Side-chain substitutions in a minibinder against the molybdopterin synthase sulfur carrier subunit

The target is the molybdopterin synthase sulfur carrier subunit from Betaproteobacteria: MKIQLRFFAALREKLGVSQESIDIPDDIKTIDDLKNYLCKRNALWSEVLAGNQVIRCALNQVMVDSSTPLSDDAEVAFFPPVTGG

The starting design is a 92-residue minibinder: GEYLIIVEDVSYEKYIRYMRELLRRFSDIGHILSYMIEGNYAEIYVKIEKDRISLAAEYDEVKGEILIVLSEPENFEEREKVMKIMKEVLSQ

Backbone model:
């Protein structure tokens, strides 16, 4: 399954990655599964994505919760909350 | 739901123009409940016929981009009006 990753704001800065096209195993089914998969890359990815900070996600520019199923060629964005709202 | 909208390659002056134009355009289709456009942060709450719409925006001055979270109107016609405004303003 192909996924287009996007990272914004502090997440982009911390990871040093703004976007990435990845092929993931077919047993990765939800955004939460995807986050866990990415956390296995190294300690930095685990700290940024699985740490204490709140992370918002969007699937094809629609804000979703992490239980949302992935689809092939989907764009998945991760970013911190926009404050004030 | 909510929409995520990203605007890239935007100066601070253009960001401010976009937020004030959105405020004006939303006031044309509804009643502004509250708003704030200060520094790198903006929010607009508007009551349209059947829905309340929230917009929150943050400007990243290092990257020159705007991150916008916009509530989705449940009513289809209101959703079309709001999305048309977003597209027209942010494409200027």
């Amino acid at each position: 399954m192909k996924i287009q990753l996007r990272f914004f704001a502090a997440l982009r800065e911390k990871l040093g990655v703004s976007q990435e096209s990845i092929d993931i195993p077919d047993d990765i089914k939800t955004i939460d599964d995807l986050k866990n998969y990415l956390c296995k890359r190294n300690a930095l990815w685990s700290e940024v994505l699985a740490g204490n900070q709140v992370i918002r996600c969007a699937l094809n520019q629609v804000m979703v919760d992490s239980s949302t199923p992935l689809s092939d060629d989907a764009e998945v964005a991760f970013f911190p909350p926009v404050t004030g709202g | 739901g909510e929409y995520l909208i990203i605007v890239e390659d935007v100066s601070y002056e253009k960001y401010i123009r976009y937020m004030r134009e959105l405020l004006r355009r939303f006031s044309d289709i509804g009643h502004i409940l509250s708003y704030m456009i200060e520094g790198n942060y903006a929010e607009i709450y508007v009551k349209i016929e059947k829905d309340r719409i929230s917009l929150a925006a943050e400007y990243d001055e290092v990257k020159g981009e705007i991150l916008i979270v916009l509530s989705e109107p449940e009513n289809f016609e209101e959703r079309e009006k709001v999305m048309k405004i977003m597209k027209e303003v942010l494409s200027q």

The site centers on a sheet surface of the target that carries Phe8, Ala58 and Phe79. Around it lie the target's Gln61 to Met63 loop, a helix bearing Arg12 and Glu13, and a tail running from Pro81 to Gly85. The binder's first strand makes backbone hydrogen bonds to the loop, while its other strands reach the phenylalanines, helix and tail. All structures here are computed, and each outcome is a prediction from a modeled interface score rather than a measurement.

Alanine in place of the binder's Leu67 ranks worse than the starting design. The leucine, on strand 5, rests against target Phe8 and Phe79, and without it the binder has no reliable modeled placement. A methyl group is probably too small to cover those two rings.

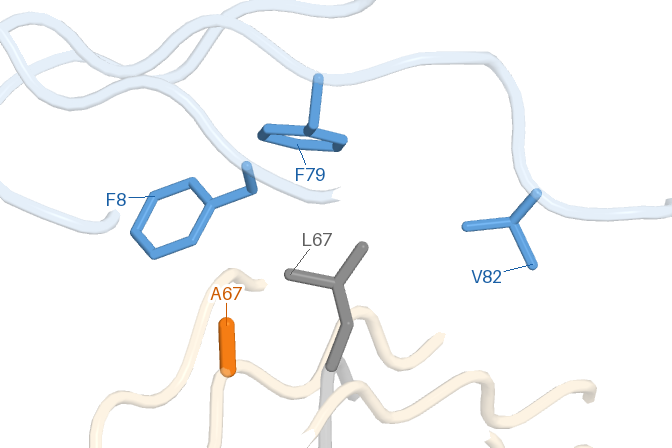
Alanine in place of Leu67 near target Phe8, Phe79 and Val82, with the old side chain gray, the new one orange and target residues blue. In every panel, a dashed line is a polar contact in that particular model; only those that persist from model to model count as bonds in the text.

A variant with tyrosine in place of Leu4 and proline in place of Asp60 is inferior by the score. Leu4, on strand 1, sits against target Ala58, Gln61 and Phe79 and shares a backbone hydrogen bond with Gln61. Asp60, on strand 4, forms a salt bridge with target Arg12. The new complex is too uncertain to read, and either the bulky ring or the backbone restriction of proline could be responsible.

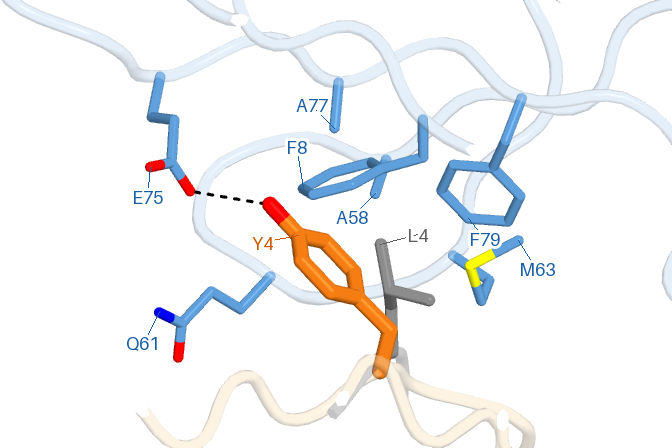
Tyrosine in place of Leu4, with target residues including Ala58, Gln61 and Phe79.

Histidine in place of Leu4, with nothing else changed, also ranks worse than the start. No dependable arrangement emerges for the two chains. A flat, polar imidazole is likely a poor match for the nonpolar surface that leucine covers on target Ala58 and Phe79.

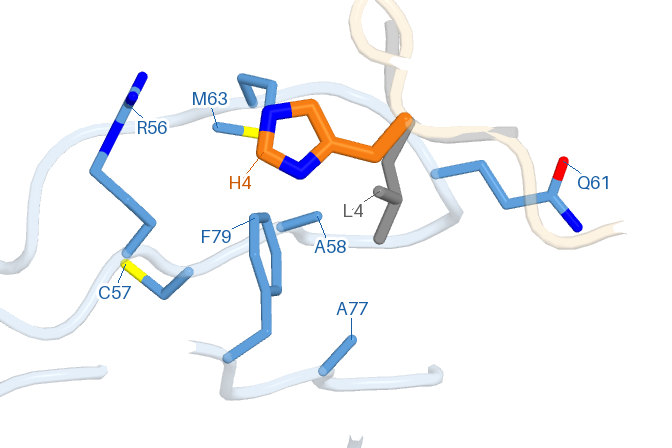
Histidine in place of Leu4, laid onto the earlier design's pose near target Ala58, Gln61 and Phe79.

With proline in place of Glu58, the design ranks worse. This strand 4 glutamate only grazes target Val82, yet the variant cannot be placed with confidence. Proline lacks the amide hydrogen used in strand pairing, so the cost may lie in the binder's own sheet.

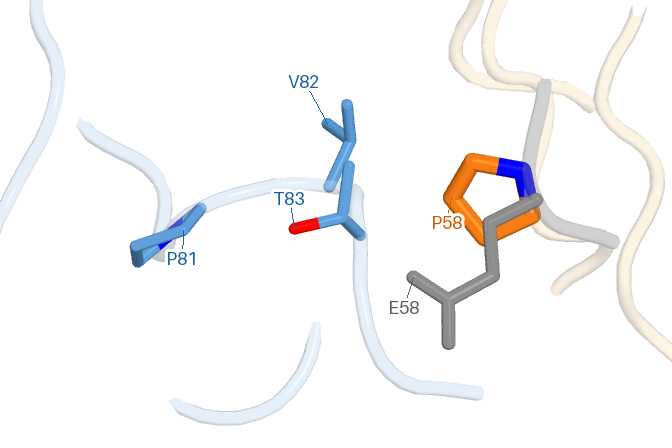
Proline in place of Glu58 beside target Pro81, Val82 and Thr83.

Lysine in place of Tyr41 is superior by the score, and this variant becomes the current lead. The tyrosine on strand 3 lies across target Val82, Thr83 and Gly84, whereas lysine touches only Thr83. Elsewhere, binder Val69 gains contact with target Met63. A flexible chain beside the tail may let the sheet settle more comfortably than a rigid ring does.

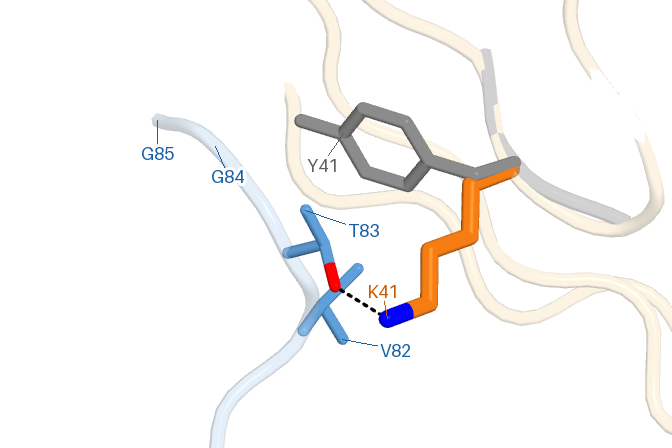
Lysine in place of Tyr41 along the target's tail, from Val82 to Gly85.

Leucine in place of Ala57 ranks worse than the current lead. The alanine, on strand 4, is only marginally in reach of target Val82 and Thr83, and leucine merely brushes Val82. These contacts do little to explain the result.

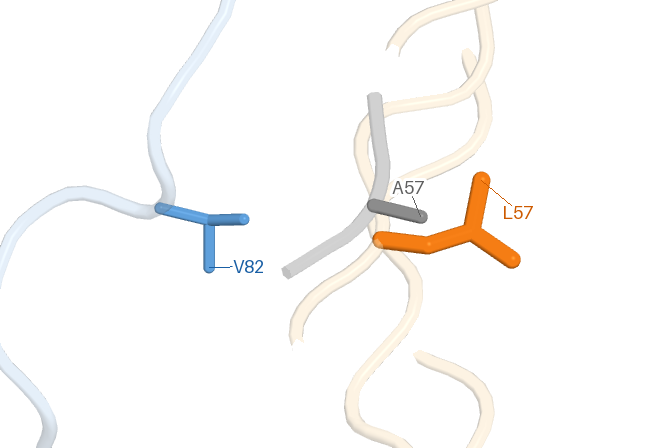
Leucine in place of Ala57 near target Val82.

Histidine in place of Leu4, now in the design carrying Lys41, is far inferior by the score. Again there is no trustworthy pose to compare with leucine's packing on target Ala58, Gln61 and Phe79. A loss in both backgrounds strengthens the inference that this spot prefers an aliphatic side chain.

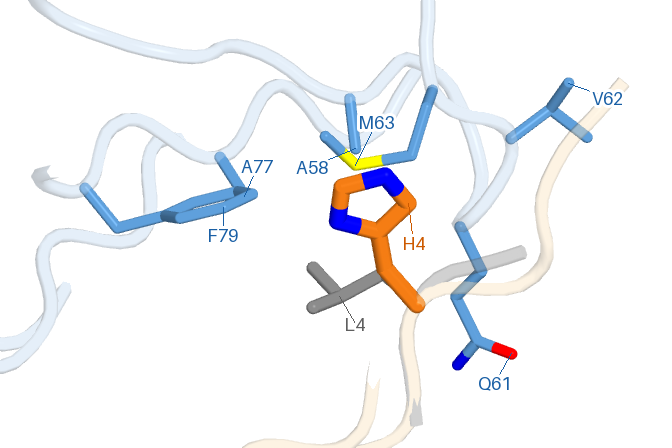
Histidine in place of Leu4, superposed on the earlier design's pose beside target Ala58, Gln61, Met63 and Phe79.

Asparagine in place of Lys63 ranks far better and is carried forward. The lysine, in the loop between strands 4 and 5, leans on target Arg12, bringing two positive charges together. Asparagine keeps the contact without the charge, and the binder's neighboring Val62 now meets target Glu13. Relief of repulsion is the likely explanation.

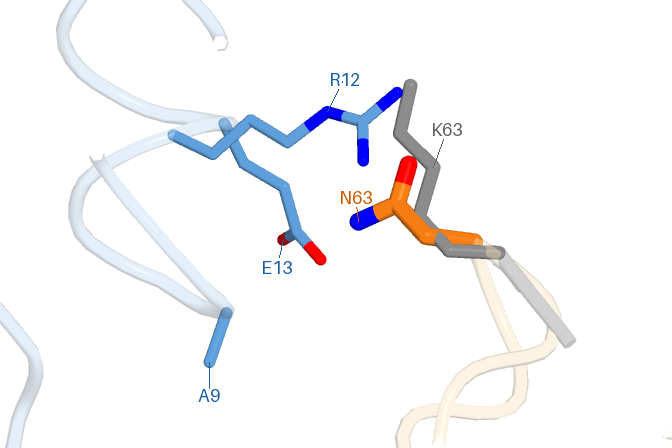
Asparagine in place of Lys63 near target Ala9, Arg12 and Glu13.

Putting tryptophan in place of Glu65 gives a variant that ranks far worse. The strand 5 glutamate forms a salt bridge with target Arg12, while the indole lies against target Phe8 and Ser18. Binder Val62 also loses target Glu13, and binder Val69 loses target Met63. The new packing apparently cannot repay the missing charge pair and the disturbance elsewhere.

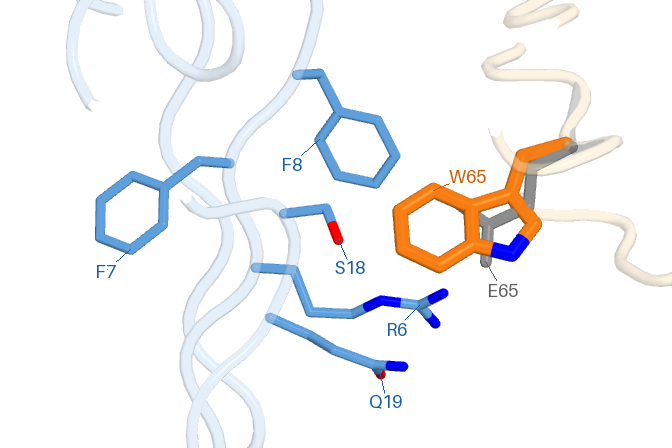
Tryptophan in place of Glu65 near target Phe8 and Ser18, with the old binder laid onto the new pose.

Arginine in place of Ile6 is far inferior to the current lead by the score. The isoleucine, on strand 1, contacts target Phe8, and the variant's position on the target is unresolved. A long cationic side chain probably suits this nonpolar contact badly, especially with the target's own Arg6 nearby.

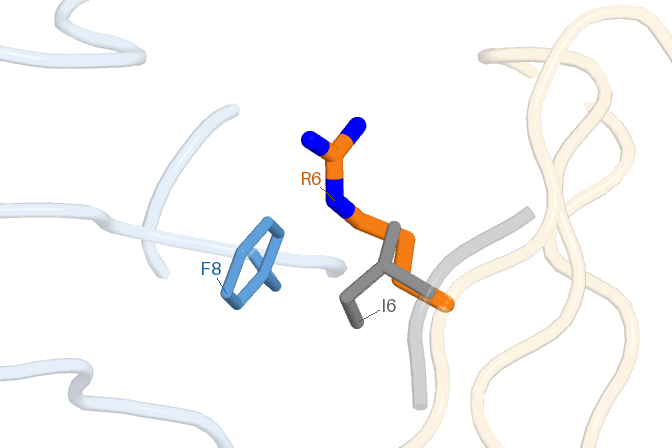
Arginine in place of Ile6 beside target Phe8.

Tyrosine in place of Ile6, together with glutamate in place of Asn63, ranks worse. The tyrosine touches target Arg6, Phe8 and Gln61 and hydrogen bonds to target Glu75, while the glutamate adds a salt bridge to target Arg12. Binder Glu65 picks up target Phe8, but binder Val62 loses target Glu13. Most of this looks attractive, so the contacts do not readily explain the outcome, and neither substitution can be blamed alone.

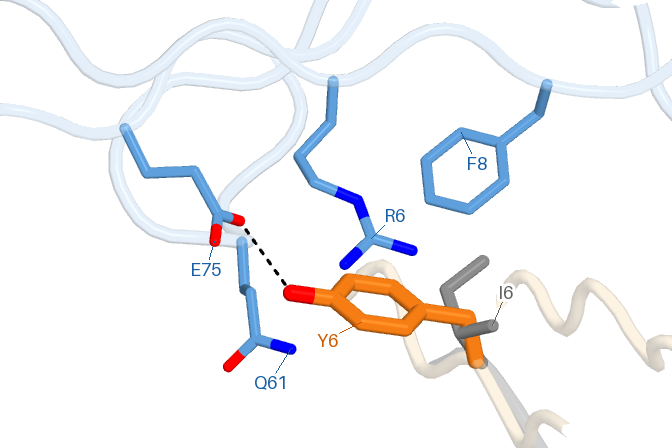
Tyrosine in place of Ile6 among target Arg6, Phe8, Gln61 and Glu75.

Methionine in place of Gly1, paired with valine in place of Ile6, is superior by the score, and both enter the current lead. The glycine has no consistent partner, whereas methionine at the binder's N terminus reaches the target's Val62. Valine keeps the contact with target Phe8 using a smaller branched side chain. The gain could come from either change or both.

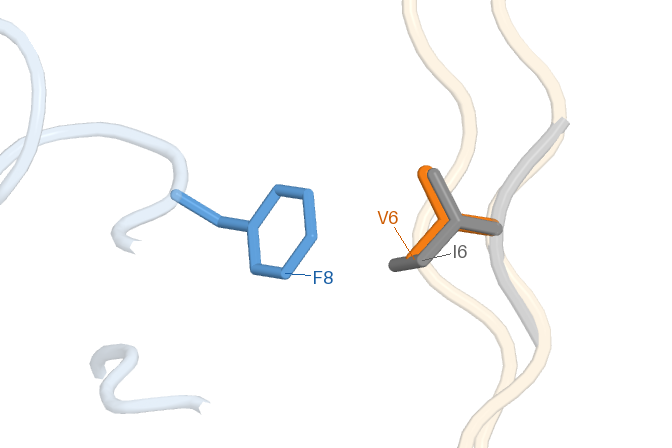
Valine in place of Ile6 next to target Phe8.

Glutamate in place of Lys41 ranks about the same, so lysine stays. Both side chains lie against target Thr83. Since reversing the charge matters so little, lysine's earlier advantage probably comes from removing the tyrosine ring rather than from adding a positive charge.

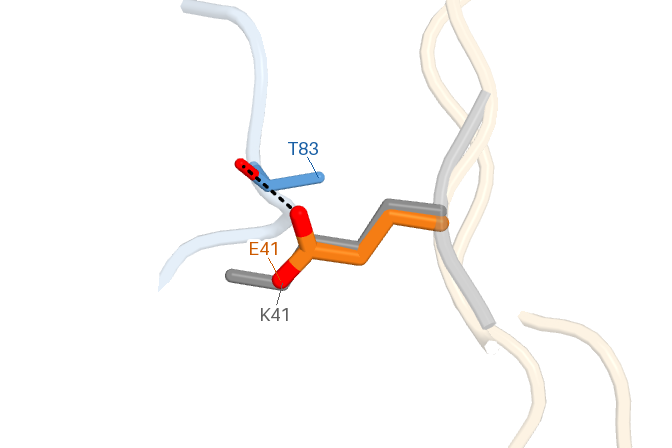
Glutamate in place of Lys41 beside target Thr83.

Serine in place of Ala42 leaves the ranking essentially unchanged and is not kept. The strand 3 alanine scarcely reaches target Thr83, and serine makes no lasting contact, as would be expected of a peripheral position.

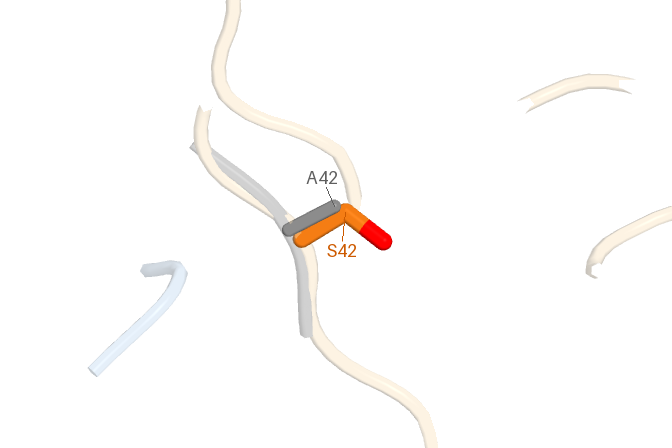
Serine in place of Ala42, with no target residue close enough to draw.

By the score, phenylalanine in place of Val6 is inferior. The ring retains the contact with target Phe8 and adds target Arg6, while binder Leu4 gains packing against target Gln61. The added contacts do not account for the drop. Taken with the arginine and tyrosine variants, though, it suggests that binder position 6 is best filled by a compact aliphatic residue.

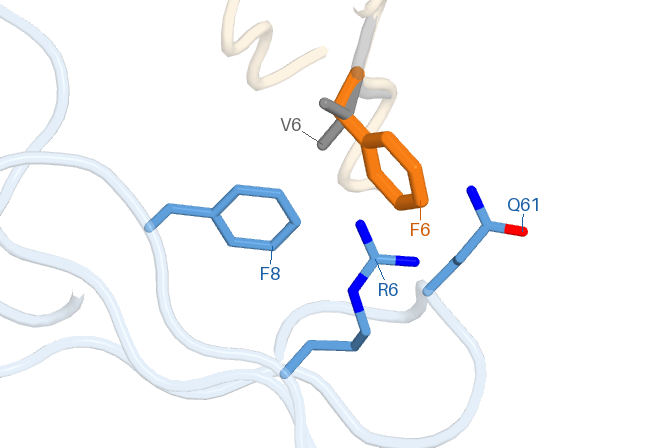
Phenylalanine in place of Val6 near target Arg6, Phe8 and Gln61.

Serine in place of Glu43 ranks better and joins the current lead. The strand 3 glutamate touches and hydrogen bonds to target Thr83, while serine sits against Gly84. Binder Lys41 likewise moves from target Thr83 to Gly84, binder Met36 gains target Gly85, and binder Ala56 gains target Val82. The shorter side chain seems to let the tail lie further along the sheet, which may outweigh the lost hydrogen bond.

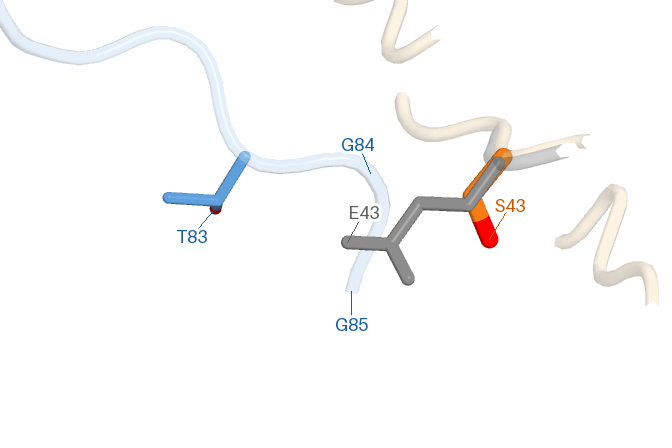
Serine in place of Glu43 beside target Thr83, Gly84 and Gly85.

With aspartate in place of Glu65, the variant is roughly level with the current lead, and glutamate is retained. Both acids form the salt bridge with target Arg12. Set against the tryptophan result, this suggests that the charge matters more than the exact reach.

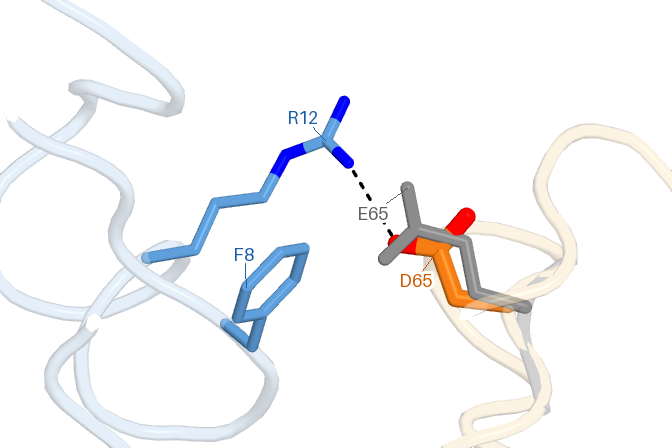
Aspartate in place of Glu65 near target Phe8 and Arg12.

Aspartate in place of Glu2 combined with threonine in place of Leu4 ranks far worse. In the current lead these strand 1 residues make backbone hydrogen bonds to target Met63 and Gln61, respectively. Glu2 also rests on Met63, and Leu4 covers target Ala58 and Phe79. The variant yields no credible docked structure. Loss of the leucine would fit the other results at that position, but the aspartate may contribute too.

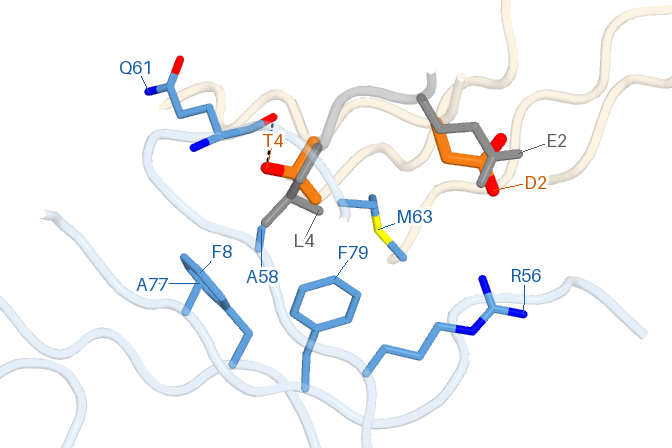
Threonine in place of Leu4 and aspartate in place of Glu2, with target residues including Arg56, Ala58, Gln61, Met63 and Phe79.

The best design overall carries Met1, Val6, Lys41, Ser43 and Asn63, and it ranks far better than the start, with a confidently predicted interface. Its sequence is: MEYLIVVEDVSYEKYIRYMRELLRRFSDIGHILSYMIEGNKASIYVKIEKDRISLAAEYDEVNGEILIVLSEPENFEEREKVMKIMKEVLSQ

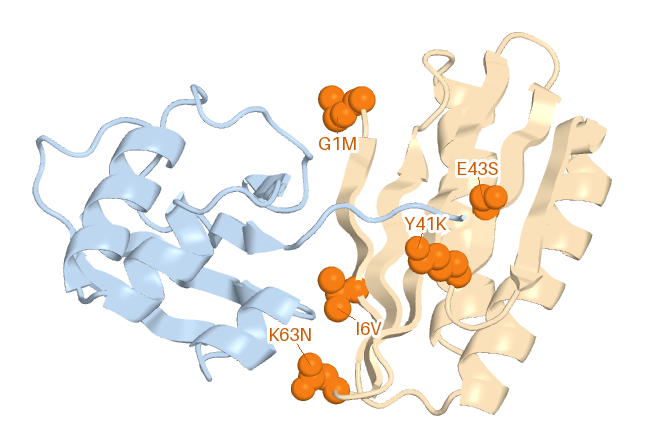
The whole final complex, with the target pale blue, the binder pale orange and the side chains that differ from the start as orange spheres.

The predictions favor a binder whose first strand pairs with target Gln61 and Met63 through the backbone of positions 4 and 2, with aliphatic side chains covering the sheet next to them. That means leucine at binder position 4 over target Ala58 and Phe79, leucine at 67 over target Phe8 and Phe79, and valine or isoleucine at 6 against target Phe8. Methionine at 1 extends this surface to the target's Val62, although its benefit is never isolated.

Near target Arg12, the favored arrangement is an acid of either length at binder position 65 and a neutral asparagine at 63, which hydrogen bonds to the arginine in the final model. Along the target's tail, the predictions prefer a flexible side chain of either charge at binder position 41 and a small serine at 43, with binder Ala56, Glu58, Leu67 and Val69 around target Val82.

They disfavor a positive charge at binder position 63, tryptophan at 65, polar replacements for Leu4, large residues at 6, leucine at 57, alanine at 67 and proline in strand 4. Extra contacts alone are a poor guide to predicted binding here, since several variants add them and still rank worse.